# Shaping a minibinder against a SWIM-type domain-containing protein

The target is a SWIM-type domain-containing protein from Chrysomeloidea.

Target sequence: MILRSLDNKMFQKSVVSDLAVEALREAERTYKMTGILEEHILENLYSFFGDNLLSATELLDKCKLIQYTLQEDTRSVYKIITSKEQCTIYDNINFCHCETFRVDVLEKGESFTCKHVLAVKLGKIMNMATKEVVSGAQMVEFLNEQFISLTES

Starting binder: DKEELIKILEEAVELIEEGKAEEAYELALEFLEKVQTEKFEDPFFTEFALKVGSLLAIQADLLEVGLKEEAKKLGEKYIEKFKEIVKKNQ

The predicted pose of the binder on its target:
């Protein structure tokens, strides 16, 4: 198992992607100290995420962000809710259902992620999520909802 | 390749059945990394595979907090559907 993880990391090893992760970690650390995302932090994030950063901040300004967890210290599922859309993002998983993720990330390989995943990462840093504890049955229901579209295509 | 994805999936399912939450989570991450780095021609297959990998990770989380029956129920339908899709393309 560990050896398989190491093999996969060799294929994904990238100085740029490591630096993007470190930029998010620095943003989190700095936000804890100052309560804001300072301009130089935003400039650094923009160098990696481009316009997706702008779109993510715009999304956070108008969305309802809900963090669902089974208990304290477990990994979470996030929902982003606006008047136009609803999106589910799993903690620590770089995947989104949206067309931007399918086209720009999966098909073209031009972006690390979409605005929704980035919005969740930023929302976690800025403590913008409403937290709700849910049962295992409710968690299963959320996940089953994600697969409904696979049967309709 | 797609057969390698099935092998990882089957190992993760076995670890979930055995209650080995941390090991199952690590395999789910390995599955997701392989799907994201390998360029499959069909983006719908890639999307389905990413959903399955996400499902495995959540099953592992359910096991970690002692919700074994919920973990087993979560993926039975969709994991088997993924295997069927891979077999159809052979």
């Amino acid at each position: 198992m560990i050896l398989r993880s190491l093999d996969n990391k060799m294929f994904q090893k990238s100085v740029v992607s490591d630096l993007a992760v470190e930029a998010l970690r620095e943003a989190e650390r700095t936000y804890k100290m100052t309560g804001i995302l300072e301009e130089h932090i935003l400039e650094n994030l923009y160098s990696f995420f481009g316009d997706n950063l702008l779109s993510a901040t715009e999304l956070l300004d108008k969305c309802k962000l809900i963090q669902y967890t089974l208990q304290e210290d477990t990994r979470s599922v996030y929902k982003i809710i606006t008047s136009k859309e609803q999106c589910t993002i799993y903690d620590n998983i770089n995947f989104c259902h949206c067309e931007t993720f399918r086209v720009d990330v999966l098909e073209k390989g031009e972006s690390f992620t979409c605005k929704h995943v980035l919005a969740v990462k930023l929302g976690k840093i800025m403590n913008m999520a409403t937290k709700e504890v849910v049962s295992g049955a409710q968690m299963v229901e959320f996940l089953n909802e994600q697969f409904i579209s696979l049967t309709e295509s | 390749d797609k057969e390698e994805l099935i092998k990882i999936l089957e190992e993760a399912v076995e670890l979930i059945e055995e209650g080995k939450a941390e090991e199952a989570y690590e395999l789910a991450l390995e599955f997701l990394e392989k799907v994201q780095t390998e360029k499959f021609e069909d983006p719908f297959f890639t999307e389905f595979a990413l959903k399955v990998g996400s499902l495995l990770a959540i099953q592992a989380d359910l096991l970690e907090v002692g919700l074994k029956e919920e973990a087993k129920k979560l993926g039975e339908k969709y994991i088997e559907k993924f295997k069927e899709i891979v077999k159809k393309n052979q």

All structures and binding outcomes here are computed predictions, not laboratory measurements.

## 1. E30N + K51F

Binder E30 has no steady target contact. K51, on binder helix 3, lies against target F95, H97, F147 and L150, hydrogen-bonding to H97 and the Q146 backbone. E30N + K51F is expected to improve binding greatly, and both changes are kept.

The pose shifts, and F51 trades those hydrogen bonds for added packing against target Y90 and Q146. N30 still lacks a steady partner, so a ring in aromatic surroundings is the likelier explanation, though neither change is tested alone.

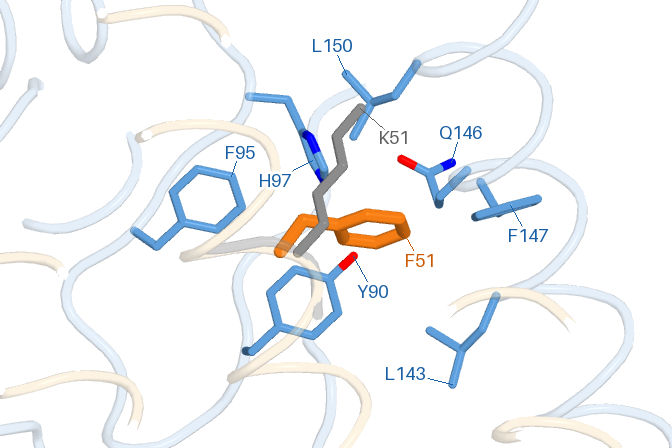
K51F among target Y90, F95, H97 and F147, with the old side chain gray, the new one orange and target residues blue. Only one of the repeated predictions is pictured each time, with dashes for its possible hydrogen bonds; a bond that most other predictions lack is treated as absent in the text.

## 2. F51I + E70D

Binder F51 occupies that aromatic cluster, while E70, on helix 4, touches target G136. In the prediction, F51I + E70D seems to hurt binding badly.

D70 still meets G136, but I51 retains only target F95 and L150. Isoleucine probably cannot span the site.

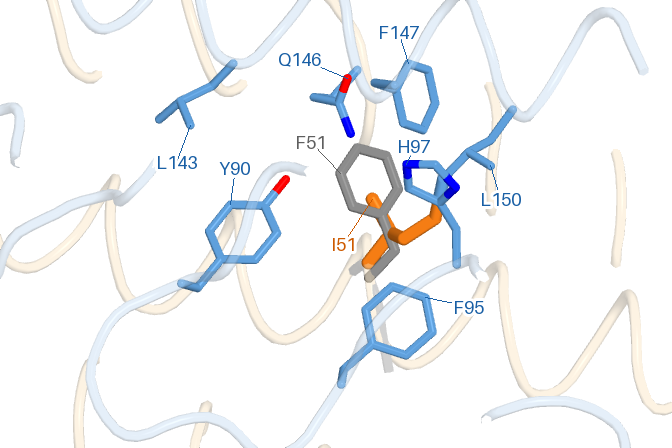
F51I among target Y90, F95, F147 and L150.

## 3. I58L

Binder I58, on helix 3, rests against target V77 and L143. Here I58L lowers predicted binding.

Leucine keeps L143 but exchanges V77 for target M139. The two side chains are isomers, which suggests that shape matters here.

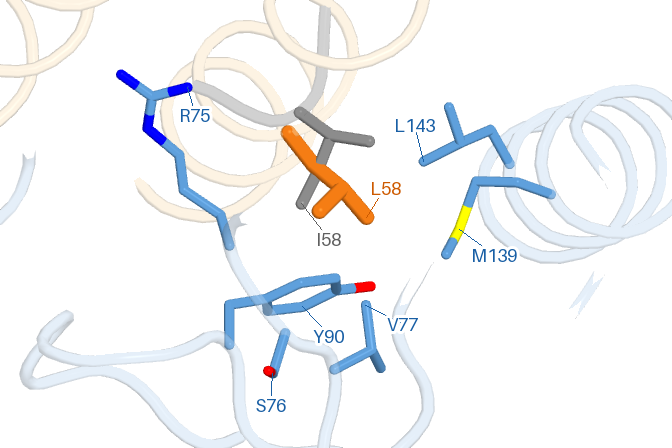
I58L near target V77, M139 and L143.

## 4. L50T + I58Y

On binder helix 3, L50 touches target F95 and L106, and I58 touches target V77 and L143. L50T + I58Y is modelled as a much weaker binder than the best design so far.

T50 loses L106. Y58 spreads further and hydrogen-bonds to the target backbone at S76 and D91. Lost packing at 50 or crowding at 58 may outweigh those additions.

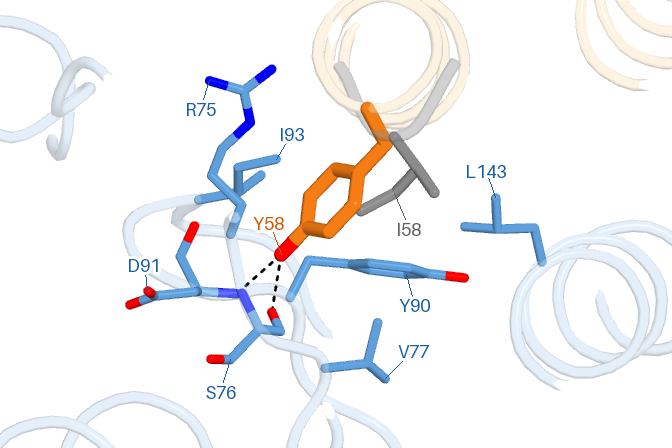
I58Y near target S76, V77, Y90 and D91.

## 5. E47M + D61E

On binder helix 3, E47 touches target F95 and forms a salt bridge with R102, while D61 pairs with target R75. Predicted binding for E47M + D61E is likely better than for the best design so far, and both are kept.

M47 lies against target F95, H97, R102 and L106. E61 preserves the salt bridge, reaches target T74 and hydrogen-bonds to the R75 backbone. Broader hydrophobic packing, the longer acid or both could be responsible.

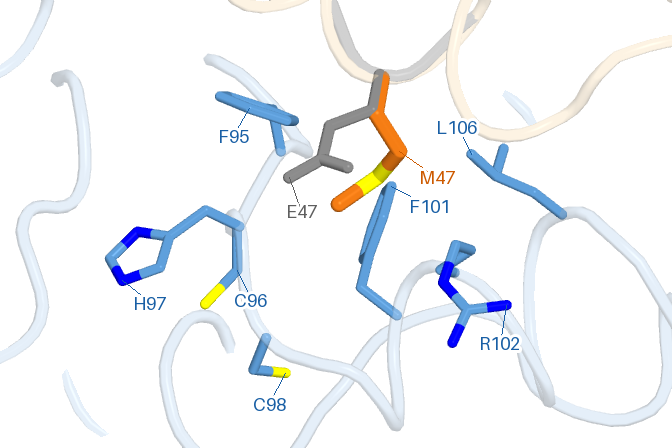
E47M near target F95, H97, R102 and L106.

## 6. V65M

Binder V65, on helix 3, contacts target L70 and Q71. V65M is expected to weaken binding sharply.

Methionine exchanges Q71 for target T74, and contacts along binder helix 2 rearrange. A larger side chain may disturb how the binder sits.

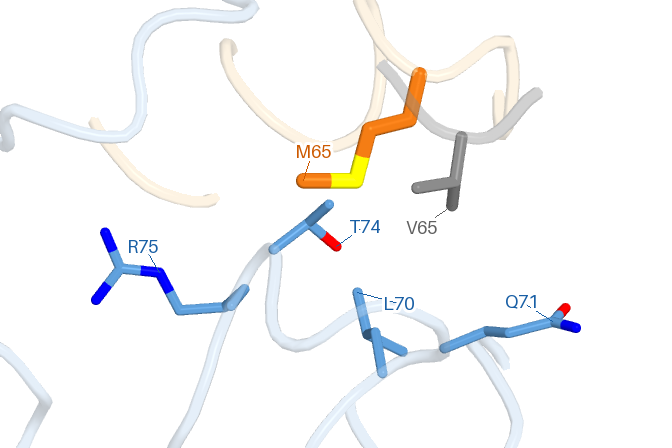
V65M beside target L70, Q71 and T74.

## 7. L55F

Binder L55, on helix 3, leans on target L143. L55F seems to hurt modelled binding severely.

The new ring adds target Y90 and F147, while binder F51 loses Y90. The neighbouring phenylalanines may compete for space.

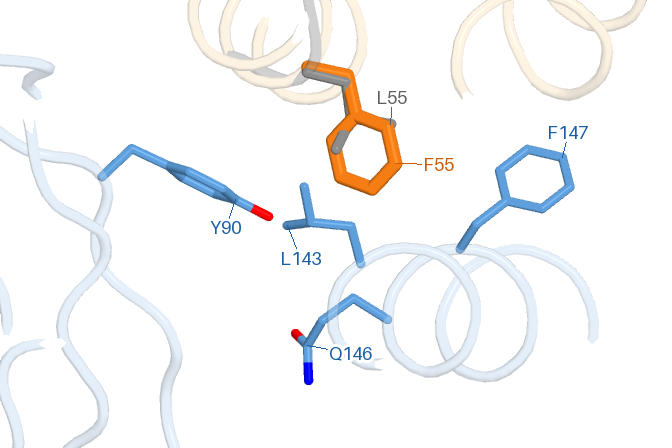
L55F beside target Y90, L143 and F147.

## 8. Q36H

Binder Q36, on helix 2, touches target S14 and hydrogen-bonds to the V15 backbone. Here Q36H raises predicted binding and is carried forward.

Histidine keeps S14 but bonds to the target's N94 backbone instead. Binder E22 gains target L3, and binder Y25 gains target D7 and M10, so helix 2 may be better seated.

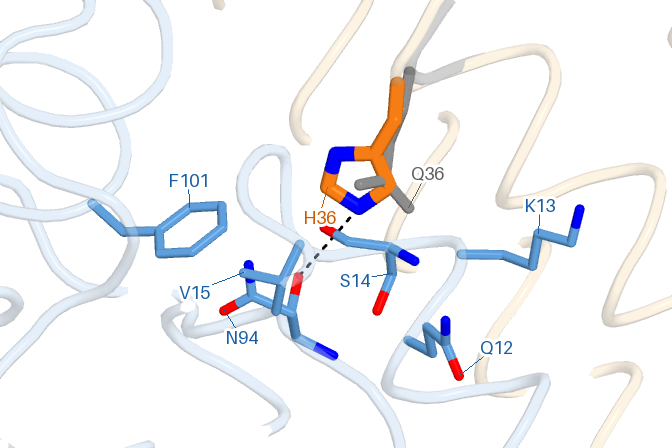
Q36H near target S14, V15 and N94.

## 9. L50K

Binder L50 now nestles among target F95, F101 and L106. L50K is predicted to be a far weaker binder than the best design so far.

Lysine loses F101 and the pose moves. This hydrophobic patch probably accommodates a charge poorly.

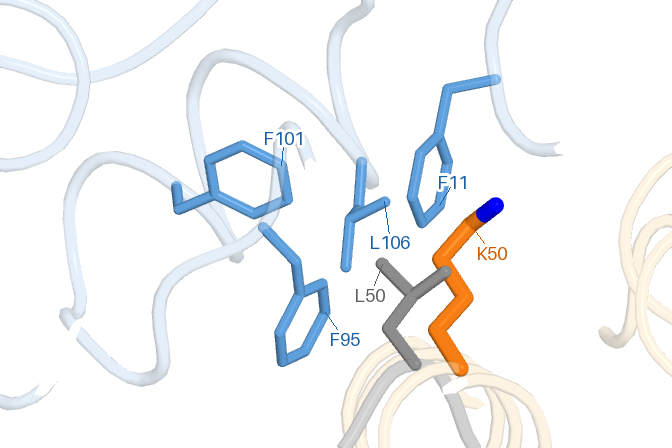
L50K among target F95, F101 and L106.

## 10. Q59N

Binder Q59, on helix 3, has no consistent target partner. Computed binding for Q59N is likely about equal to that of the best design so far, which stays unchanged.

N59 only grazes target L143. Binder E22 and Y25 lose their links to target L3 and D7, suggesting that those contacts are dispensable.

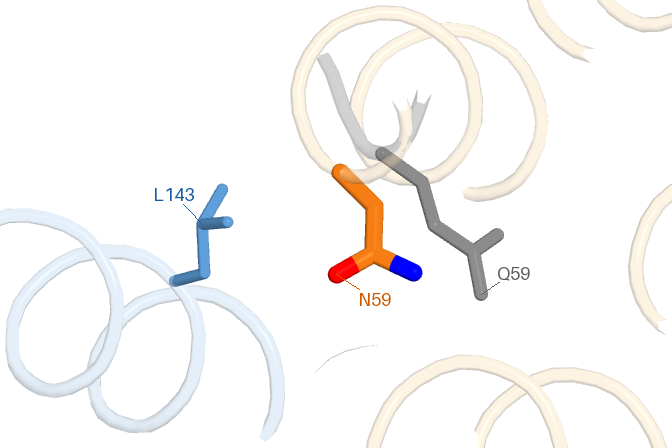
Q59N near target L143.

## 11. L29P + F44A

Binder L29, on helix 2, touches target K9, M10 and K13; binder F44, on helix 3, touches target R102. L29P + F44A is expected to weaken binding greatly.

P29 retains only M10, and A44 has no steady contact. Proline may also distort the helix, but the two effects cannot be separated.

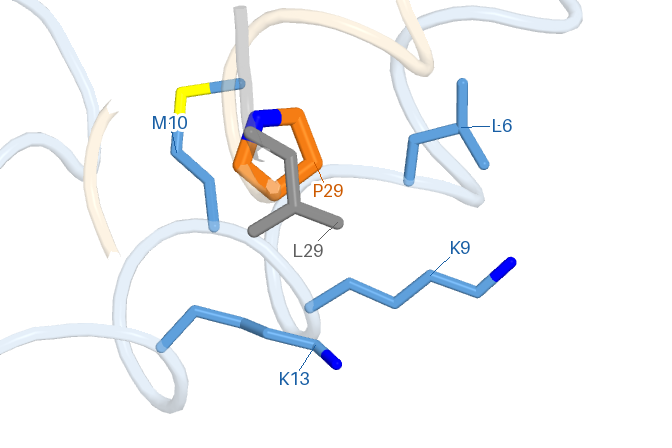
L29P beside target K9, M10 and K13.

## 12. V65I + Y78F

Binder V65 meets target L70 and Q71, and Y78, on binder helix 4, meets target F147. V65I + Y78F seems to hurt predicted binding.

Both new residues keep the same partners, so their contacts do not explain the decline.

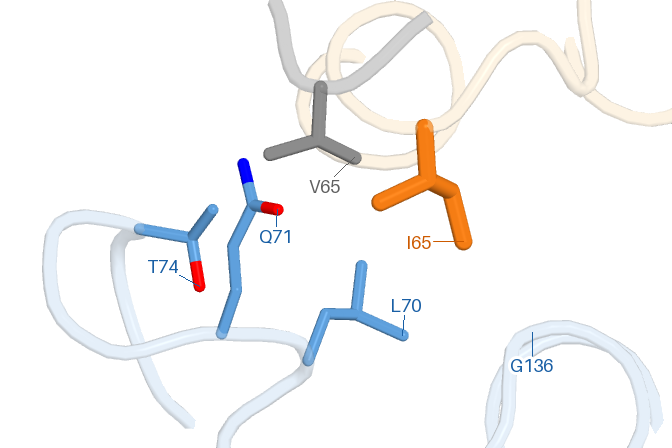
V65I beside target L70 and Q71.

## 13. L50F + K77V

Binder L50 contacts target F95, F101 and L106, while K77, on binder helix 4, lies along target N144 and F147. Here L50F + K77V lowers computed binding.

F50 loses F101, and V77 loses N144. Either loss could matter; a rigid ring may fit less well than leucine despite being hydrophobic.

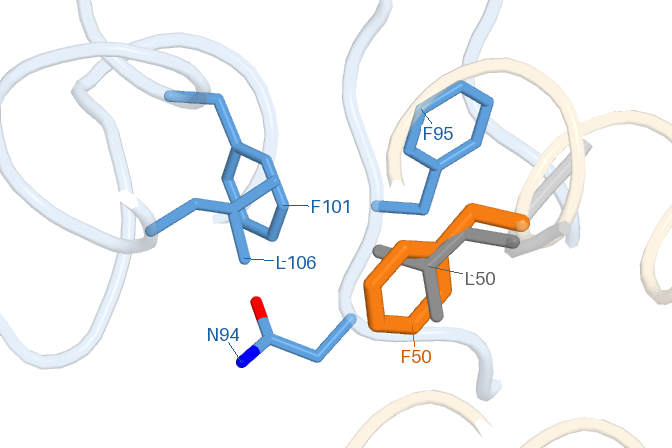
L50F among target F95, F101 and L106.

## 14. E22I

Binder E22, on helix 2, touches target L3 and L6 and forms a salt bridge with R75. E22I is modelled as a much weaker binder than the best design so far.

Isoleucine contacts target I2 and L3 but cannot pair with R75. The added hydrophobicity apparently does not repay the lost salt bridge.

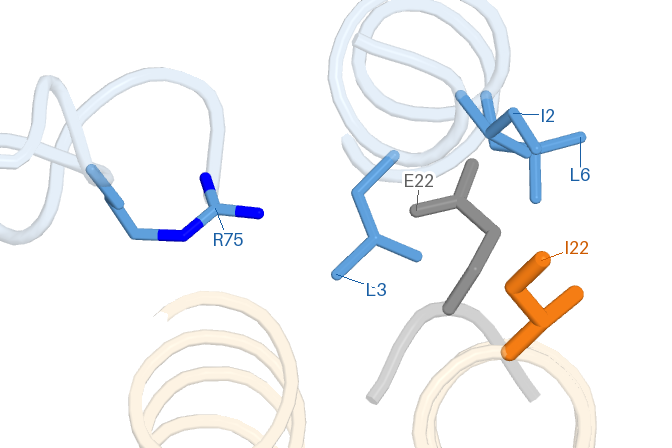
E22I near target I2, L3, L6 and R75.

## 15. L32K + F51I

Binder L32, on helix 2, touches target M10 and I93, and binder F51 fills the aromatic cluster. Predicted binding for L32K + F51I is likely far worse than for the best design so far.

In a shifted pose, K32 trades its packing for a salt bridge with target D7, and I51 loses target Y90, H97 and Q146. As in variant 2, losing the ring is a plausible cause, though it is never isolated.

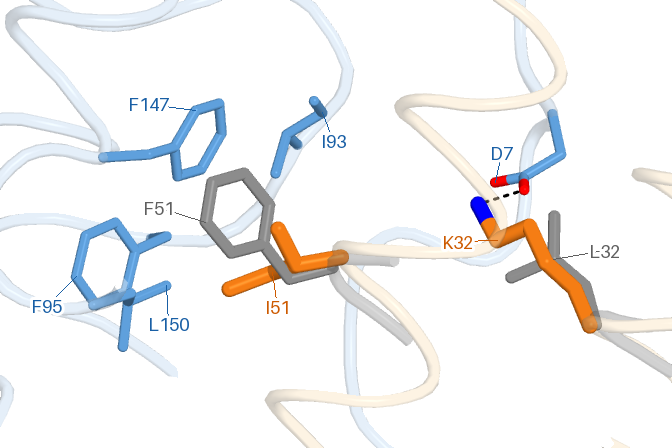
L32K + F51I near target D7, I93, F95 and F147, with the old binder laid onto the new pose.

## 16. L50A + Y78V

Binder L50 sits against target F95, F101 and L106, and binder Y78 against target F147. L50A + Y78V is expected to weaken binding greatly.

V78 still reaches F147, but A50 keeps only F95. Alanine probably leaves the patch underfilled, though valine may contribute too.

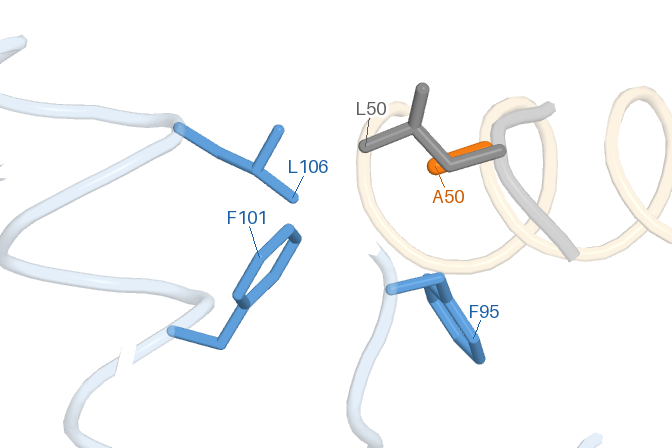
L50A among target F95, F101 and L106.

## 17. E22A + L74M

Binder E22 engages target L3, L6 and R75; L74, on binder helix 4, touches target L143. E22A + L74M seems to hurt binding in the prediction.

M74 adds target V140, while A22 has no steady partner. As with E22I, the missing salt bridge may be to blame.

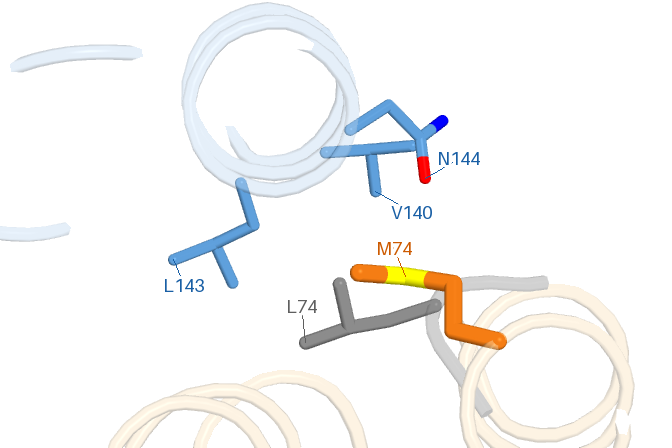
L74M beside target V140 and L143.

## 18. A57L + E70M

Binder A57, on helix 3, just brushes target I93, and binder E70 contacts target G136 and V140. Here A57L + E70M sharply lowers predicted binding.

L57 now rests on I93 and M70 adds target A137, but contacts along binder helix 2 rearrange. Either change might unsettle the wider fit.

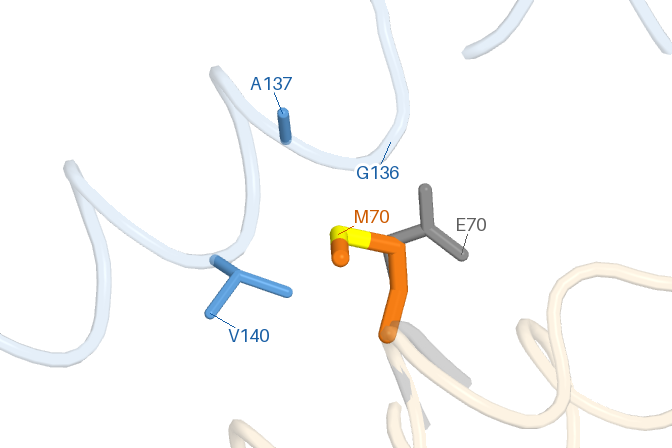
E70M beside target G136, A137 and V140.

## What this target wants

The best design overall carries E30N + Q36H + E47M + K51F + D61E and is predicted to bind far better than the start, with a confidently modelled interface.

Final binder: DKEELIKILEEAVELIEEGKAEEAYELALNFLEKVHTEKFEDPFFTMFALFVGSLLAIQAELLEVGLKEEAKKLGEKYIEKFKEIVKKNQ

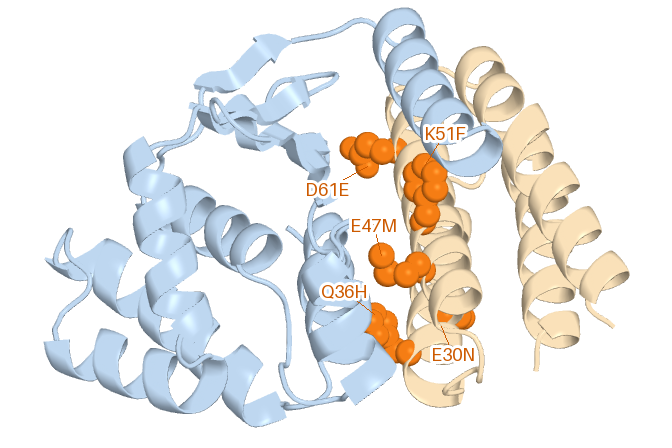
The final complex, with the target pale blue, the binder pale orange and changed side chains as orange spheres.

The predictions favor a closely fitted hydrophobic face on binder helix 3: phenylalanine at 51 for the cluster around target Y90, F95 and F147, leucine at 50 for target F101 and L106, and isoleucine at 58 for target V77. Methionine at 47 and glutamate at 61 are favored as a pair. On binder helix 2, they favor glutamate at 22 facing target R75 and histidine at 36 facing the target's N94 backbone.

They disfavor a charge at binder position 50, extra bulk at 55 or 65, and loss of the acid at 22. Paired changes also caution against resizing binder L50, shrinking F51 or replacing L29 and L32 with proline and lysine, respectively. Extra contacts often accompany weaker predicted binding, so a side chain is best judged by how the whole interface fits around it.